Side-chain changes in a nanobody directed at a bacterial phosphate-binding protein

The site on this target, a bacterial phosphate ABC transporter substrate-binding protein, spreads leucine, methionine, proline and aromatic side chains over helices, loops and a strand, with polar groups among them. The chemical problem is to cover that uneven, largely nonpolar surface without stranding hydrogen-bonding partners. All structures and binding effects here come from evaluating modelled complexes, and none is measured.

Target sequence: MIVNKENAVTELSKREIIDLYMGRNLYFPDGKLALRLDHPPTSEEREQFYQSLVKKTVAQVNAYWAKLLFTGRATPPMLMGNSNQVLDTIRNNRNAIGYIDEADLDQSVKVVGRVD

Starting nanobody: EVQLVESGGGLVQPGGSLRLSCAASGRTLSYNPMAWFRQAPGQEREFVAGIYSVYGVTLYADSVRGRFTNSRDNSKNTLYLQMNSLRAEDTAVYYCAAVGLRPGYSFRSEKYYDYWGQGTLVTVSS

Predicted starting complex, target first:
Amino acid sequence: MIVNKENAVTELSKREIIDLYMGRNLYFPDGKLALRLDHPPTSEEREQFYQSLVKKTVAQVNAYWAKLLFTGRATPPMLMGNSNQVLDTIRNNRNAIGYIDEADLDQSVKVVGRVD
Amino acid sequence: EVQLVESGGGLVQPGGSLRLSCAASGRTLSYNPMAWFRQAPGQEREFVAGIYSVYGVTLYADSVRGRFTNSRDNSKNTLYLQMNSLRAEDTAVYYCAAVGLRPGYSFRSEKYYDYWGQGTLVTVSS
């Protein structure tokens, strides 16, 4: 899990990451609203992330969000075009949070947690 | 940057039909939601219809359900609003809206949408 270098967050537990990404909590610990970033809908990154985080398929995650969108209770994480767009968005947005493969990680962002 | 351009507004008789188009350009928007809002003179802007294709969700305001159809052509990056059985109360400026990098709580809220077109006027009058 990665955030902007100027974000006050230094570490998030797996439970805190689940609560953010499944829409149970929309805020960082400092009370700022999180801009949650996701990968392309059919990407391996997204499939592996939700399998590791909540042990669900992409289809199950999509059904979960369809129900919440219909009732107006929460909105899902913002879908990006690729890992570079995730990194660029995090570099340019203090309140953005995302995930990437460790192989794609660079020093322009801050790591605040790992999933698996 | 995202640019939205509405077209298809005009004068139509009650009971008539119009089809609005919204051409989107800029960064990839096909994964993220788009919506139609409208504003009548002296009124606040209100949600009309929205689509989030990835999740198979299309929502309508109660006042237009069954009369309007919202659709999206991802290959053309274009949002459509087919308006049938038009009434005088449908007279408004219609706006296309797209989500950017602003977090939001409700798909129906104008606060969820960062990008807006210039609007296209629909007048329903005899």

Residues are numbered sequentially along each chain, without an antibody numbering scheme. Changes are always in the binder, and each variant is compared with the parent, the best design up to that point.

Y52->H in CDR2 leaves predicted binding about the same, and the parent is retained. The tyrosine rests against target L69 and P76, whereas the smaller histidine reaches only L69. The P76 contact therefore seems dispensable at this position.

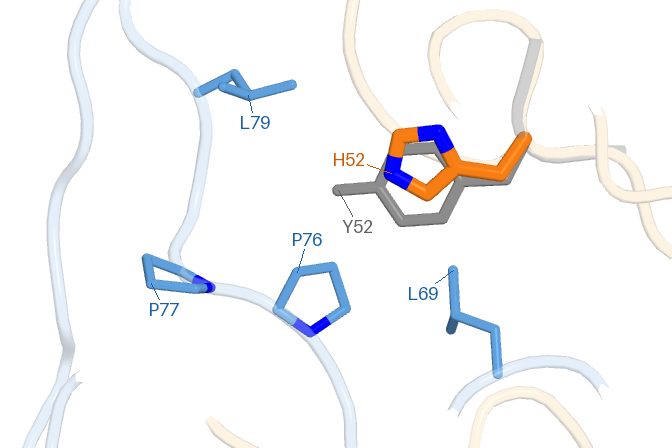
Y52->H beside target L69, P76, P77 and L79, with the old side chain gray, the new one orange and target residues blue. Dashes in these pictures mark polar contacts in a single prediction; the text counts only contacts that most of the models share.

R27->K/T28->D in CDR1 is predicted to bind better and becomes the parent. R27 only grazes target Q85, and T28, K27 and D28 have no stable contact. Elsewhere, binder P103 gains target L35, while binder N32 loses its packing on target M78 and its hydrogen bond to the L79 backbone. These shifts offer no clear explanation.

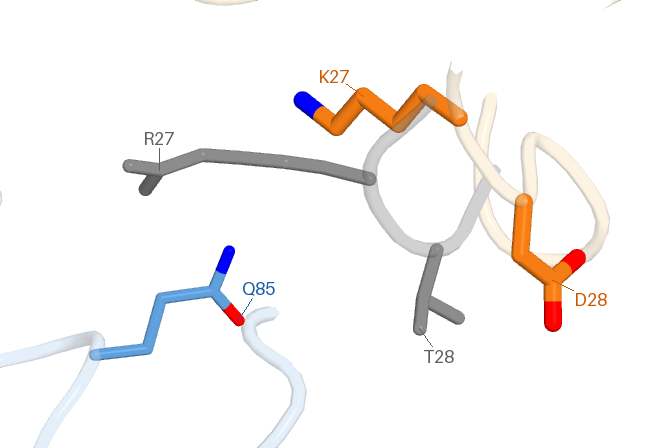
R27->K/T28->D, shown with target Q85.

With F107->T/Y112->L in CDR3, the modelled interface deteriorates sharply. F107 lies against target L69 and Y112 against target T75, but their replacements scarcely reach them. Hydrogen bonds from binder Y55 to target R46 and from the binder G104 backbone to target T75 also disappear. The rings may help seat the loop, though their effects are not separable.

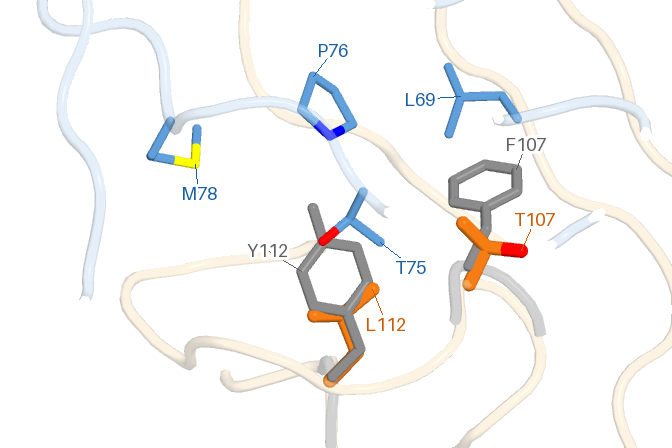
F107->T/Y112->L near target L69, T75, P76 and M78.

V99->I in CDR3 outperforms the parent in silico and is carried forward. Valine contacts target M78, yet the larger isoleucine has no persistent target contact. Binder Y105 shifts from target L26 to T75, while binder G104 loses its hydrogen bond and F107 loosens from target L69. The extra methyl group may act indirectly, by reshaping the loop.

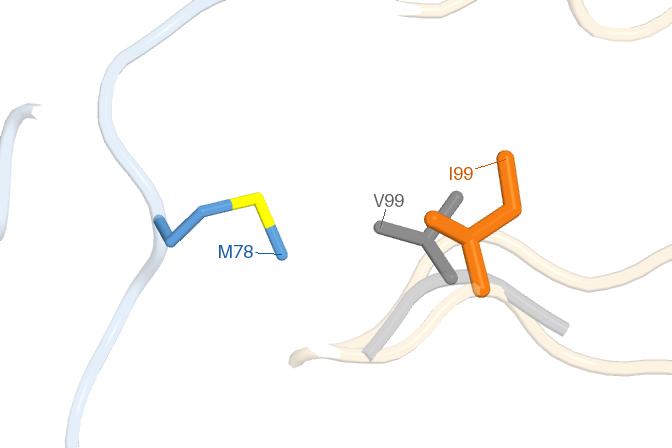
V99->I beside target M78.

Y55->M/V57->Y in CDR2 is strongly disfavored by the calculation. Y55 hydrogen-bonds to target R46 and nestles among N62, W65, A66, L69 and P76. Methionine lacks both ring and hydroxyl and touches only target P76 and L79, while Y57 keeps the valine's contacts with target A66 and L69. Losing Y55 is a plausible cause, although crowding by Y57 cannot be excluded.

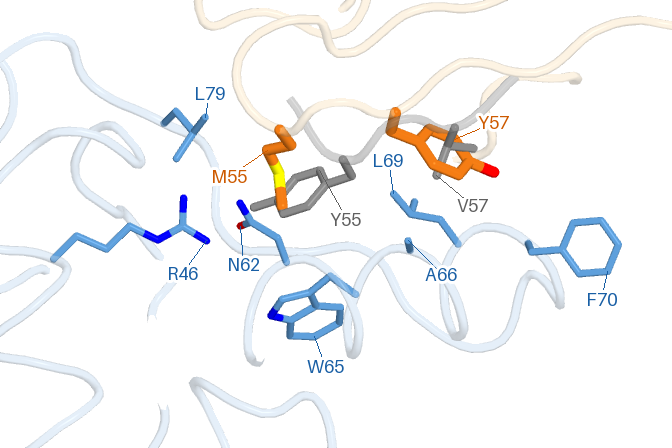
Y55->M/V57->Y among target R46, N62, W65, A66, L69, F70 and L79.

Y105->E in CDR3 is predicted to bind worse. The tyrosine packs against target T75, which glutamate only brushes. Binder Y31, L101 and P103 also lose target M80, T89 and L35, respectively, despite new contacts elsewhere. A flexible, charged side chain probably covers this patch less well than a ring.

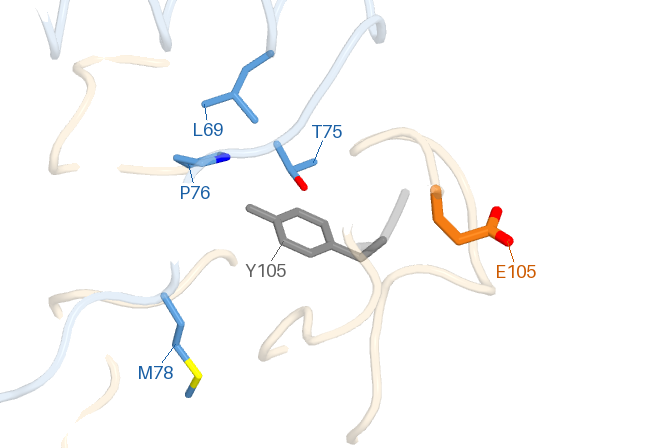
Y105->E near target L69, T75, P76 and M78.

Y31->F/Y52->R, spanning CDR1 and CDR2, underperforms by a wide margin in silico. F31 keeps the tyrosine's contacts with target P40, P41, L79 and M80 and adds G81. R52 retains target L69 but gives up P76. Since histidine tolerates that same loss, the suspicion falls on arginine's length or charge beside a nonpolar surface.

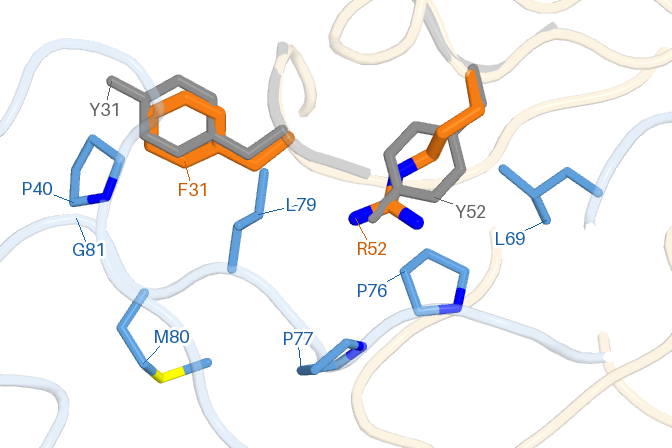
Y31->F/Y52->R with target P40, L69, P76, P77, L79, M80 and G81.

V57->I/R102->W, in CDR2 and CDR3, is predicted to bind much worse. In the parent, V57 sits against target A66 and L69, and R102 lightly touches target L35 and M78. Both replacements add bulk, but the variant has no reliable modelled pose, so its contacts and the cause remain uncertain.

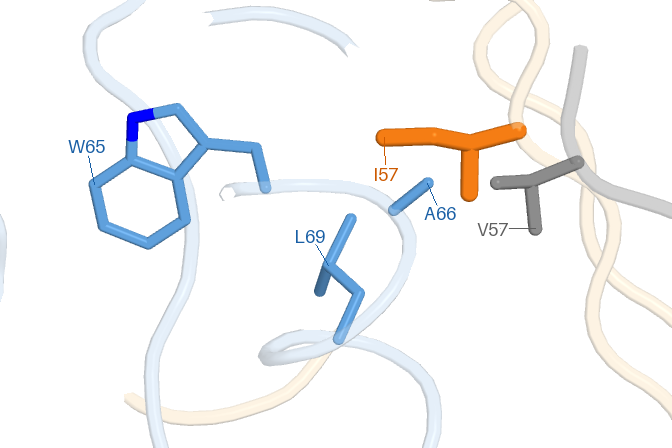
V57->I with target W65, A66 and L69.

The calculation heavily disfavors Y55->I/L59->V in CDR2. Isoleucine keeps target N62, W65 and A66 but loses L69, P76 and the hydrogen bond to R46. V59 still meets target F70, as leucine does. The contacts point to position 55, where a branched hydrocarbon lacks tyrosine's reach and polar tip, but neither change is tested alone.

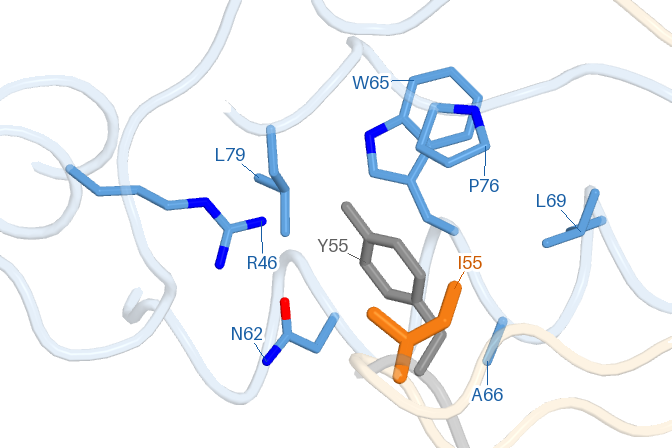
Y55->I among target R46, N62, W65, A66, L69, P76 and L79.

Y31->F alone makes no appreciable difference to predicted binding and is not adopted. Either ring covers target P40, P41, L79 and M80, so the hydroxyl appears unnecessary. This implicates R52 in the earlier decline of Y31->F/Y52->R.

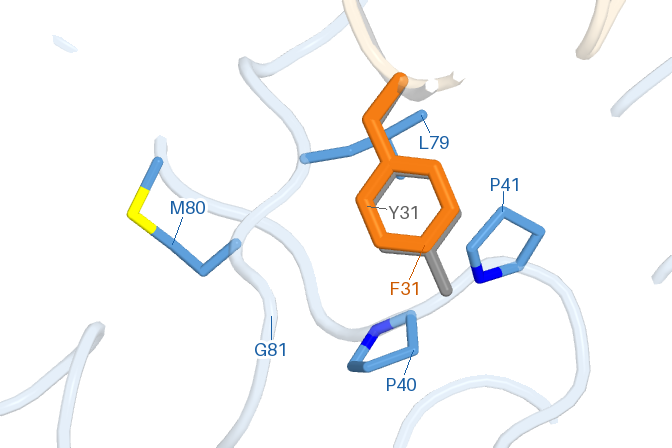
Y31->F against target P40, P41, L79, M80 and G81.

K27->R restores the original CDR1 residue, and the modelled interface deteriorates markedly. Lysine has no lasting target contact, and arginine merely skims target M78. In CDR3, binder Y105 releases target T75, Y112 takes it up, and F107 gains target L69. Lysine is clearly preferred in this background, although the contacts do not reveal why.

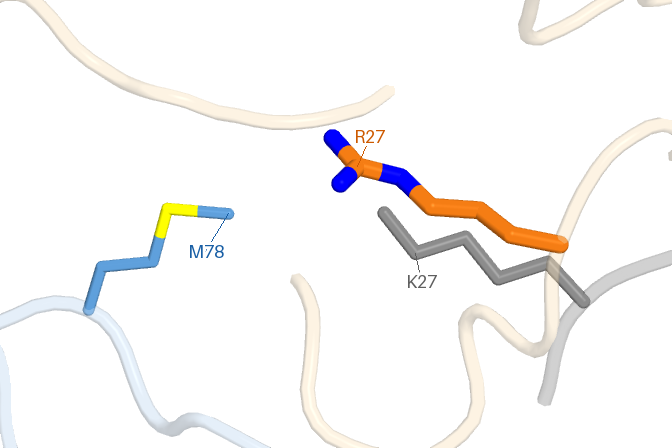
K27->R near target M78.

Y55->V/P103->I, in CDR2 and CDR3, greatly underperforms in silico. Valine keeps only target N62 and A66 from the tyrosine's pocket and cannot hydrogen-bond to R46. I103 preserves the proline's contacts with target L33 and L35 and adds A34. The underfilled pocket may be responsible, though removing proline could also loosen CDR3.

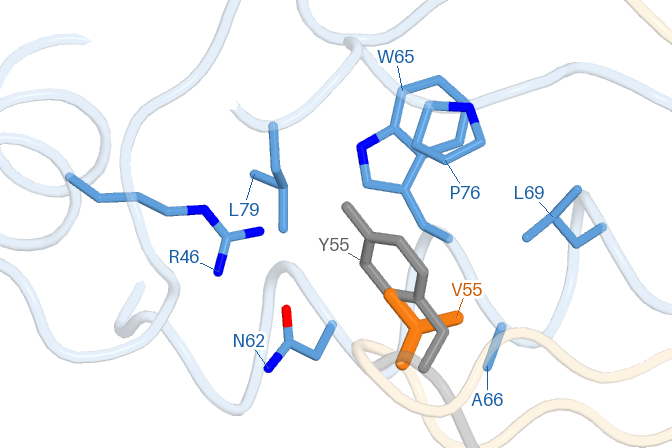
Y55->V among target R46, N62, W65, A66, L69, P76 and L79.

R102->G in CDR3 is predicted to bind far worse. Both residues make only glancing contact with target L35 and M78, and nothing shifts elsewhere, so the contacts leave the result unexplained. Arginine may support the loop's shape or contribute a useful charge.

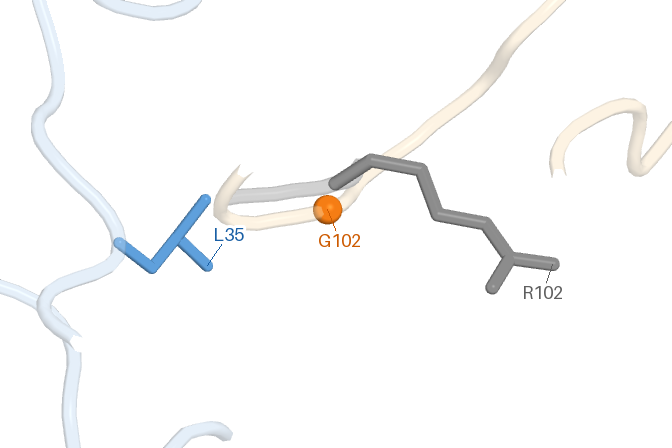
R102->G beside target L35.

R102->E/F107->R in CDR3 is also strongly disfavored by the calculation. In the parent, R102 lies at the edge of target L35 and M78, and F107 at the edge of target L69. The variant reverses one charge and introduces another, but its pose is too uncertain to assign contacts or a cause.

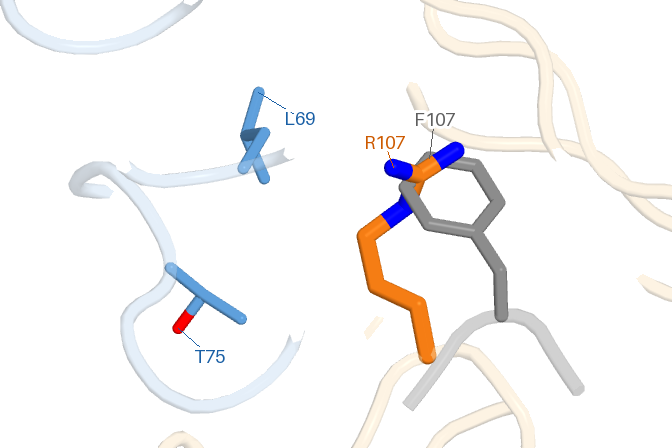
F107->R with target L69 and T75.

With Y52->H/G104->N, in CDR2 and CDR3, the modelled interface improves, and the variant becomes the parent. H52 again keeps target L69 and drops P76. G104 just reaches target T75, whereas asparagine also brushes L26 and L33, and neighboring binder Y105 gains target L69. Y52->H was neutral in the starting design, which hints at a role for N104, but the two changes may cooperate.

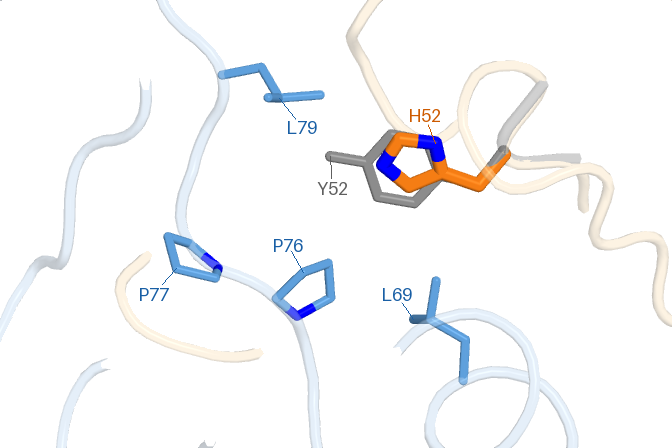
Y52->H beside target L69, P76, P77 and L79.

Y31->W/N104->I, in CDR1 and CDR3, is predicted to bind substantially worse. Tryptophan covers the same target P40, P41, L79 and M80 as tyrosine. I104 replaces asparagine's light contacts with packing and a backbone hydrogen bond to target T75. However, binder Y105 loses target L69 and T75, and binder L101 moves from target M78 to M80. The local gain may come at the expense of the surrounding loop, though W31 could also contribute.

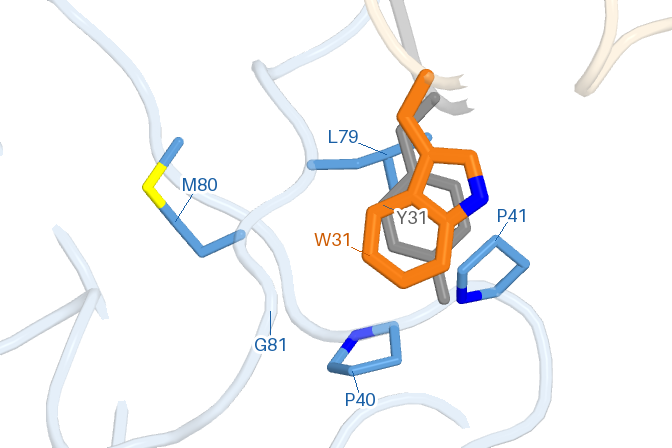
Y31->W against target P40, P41, L79, M80 and G81.

P103->Y/Y105->S in CDR3 underperforms severely in silico. Y103 retains the proline's contacts with target L33 and L35 and extends to N95. Serine gives up the tyrosine's packing on target L69 and T75, only grazing L26 and T75, and binder L101 loses target M78. Both the missing ring and the lost rigidity of proline are possible causes.

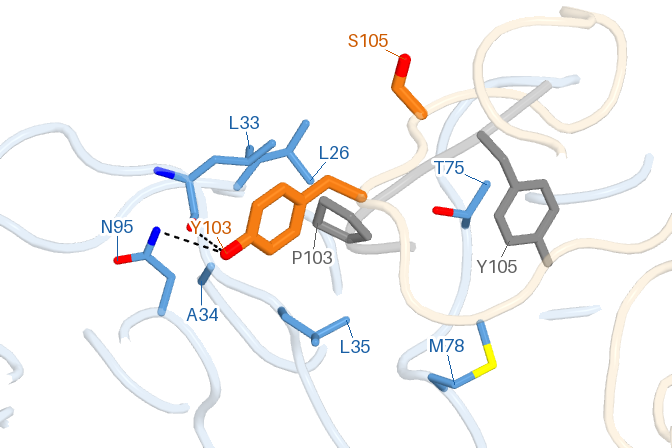
P103->Y/Y105->S with target L26, L33, A34, L35, T75, M78 and N95.

L59->V/Y105->D, in CDR2 and CDR3, makes the modelled interface deteriorate considerably. V59 maintains contact with target F70. Aspartate hydrogen-bonds to target Y27 but abandons the tyrosine's packing on L69 and T75, while binder Y31 loses target P40. As with glutamate, an acidic group seems a poor substitute for the ring, although V59 may share the cost.

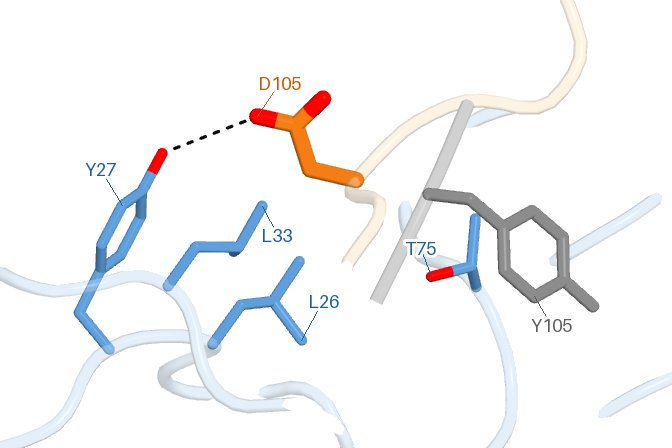
Y105->D near target L26, Y27, L33 and T75, with the old binder superposed on the new pose.

The best design overall carries R27->K/T28->D/Y52->H/V99->I/G104->N. It is predicted to bind far better than the starting nanobody, and its interface is modelled with confidence.

Final nanobody: EVQLVESGGGLVQPGGSLRLSCAASGKDLSYNPMAWFRQAPGQEREFVAGIHSVYGVTLYADSVRGRFTNSRDNSKNTLYLQMNSLRAEDTAVYYCAAIGLRPNYSFRSEKYYDYWGQGTLVTVSS

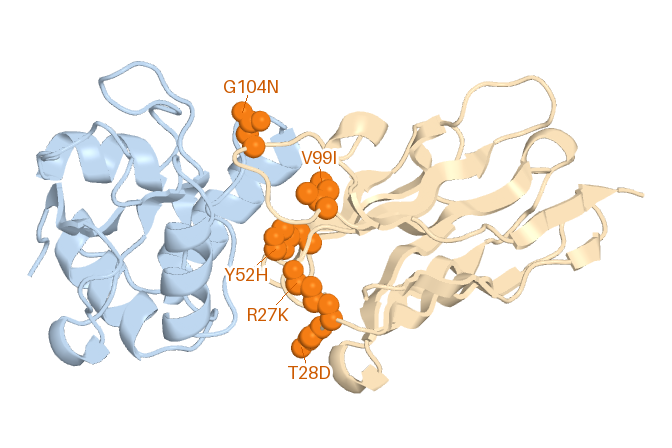
The whole final complex, with the target pale blue, the binder pale orange and side chains that differ from the start as orange spheres.

For this target, the predictions favor broad nonpolar coverage built around aromatic side chains. Binder Y55 fills the pocket formed by target N62, W65, A66, L69, P76 and L79 while hydrogen-bonding to R46, and every variant replacing it fares much worse, albeit always with a second change. Binder position 31 accepts tyrosine or phenylalanine over target P40, P41, L79 and M80. Position 105 favors tyrosine over small or acidic residues against target L69 and T75, and position 52 accepts histidine or tyrosine. Binder V54, V57, L59, L101 and P103 supply the remaining hydrophobic packing.

The predictions also favor keeping binder K27, I99 and R102 despite their minimal target contact, along with D28 and N104, whose individual effects are unresolved. They argue against arginine at 27 or 52, glycine at 102, and removing the rings at 107 and 112 together. An added contact or hydrogen bond is not sufficient for better predicted binding when the neighboring packing is lost.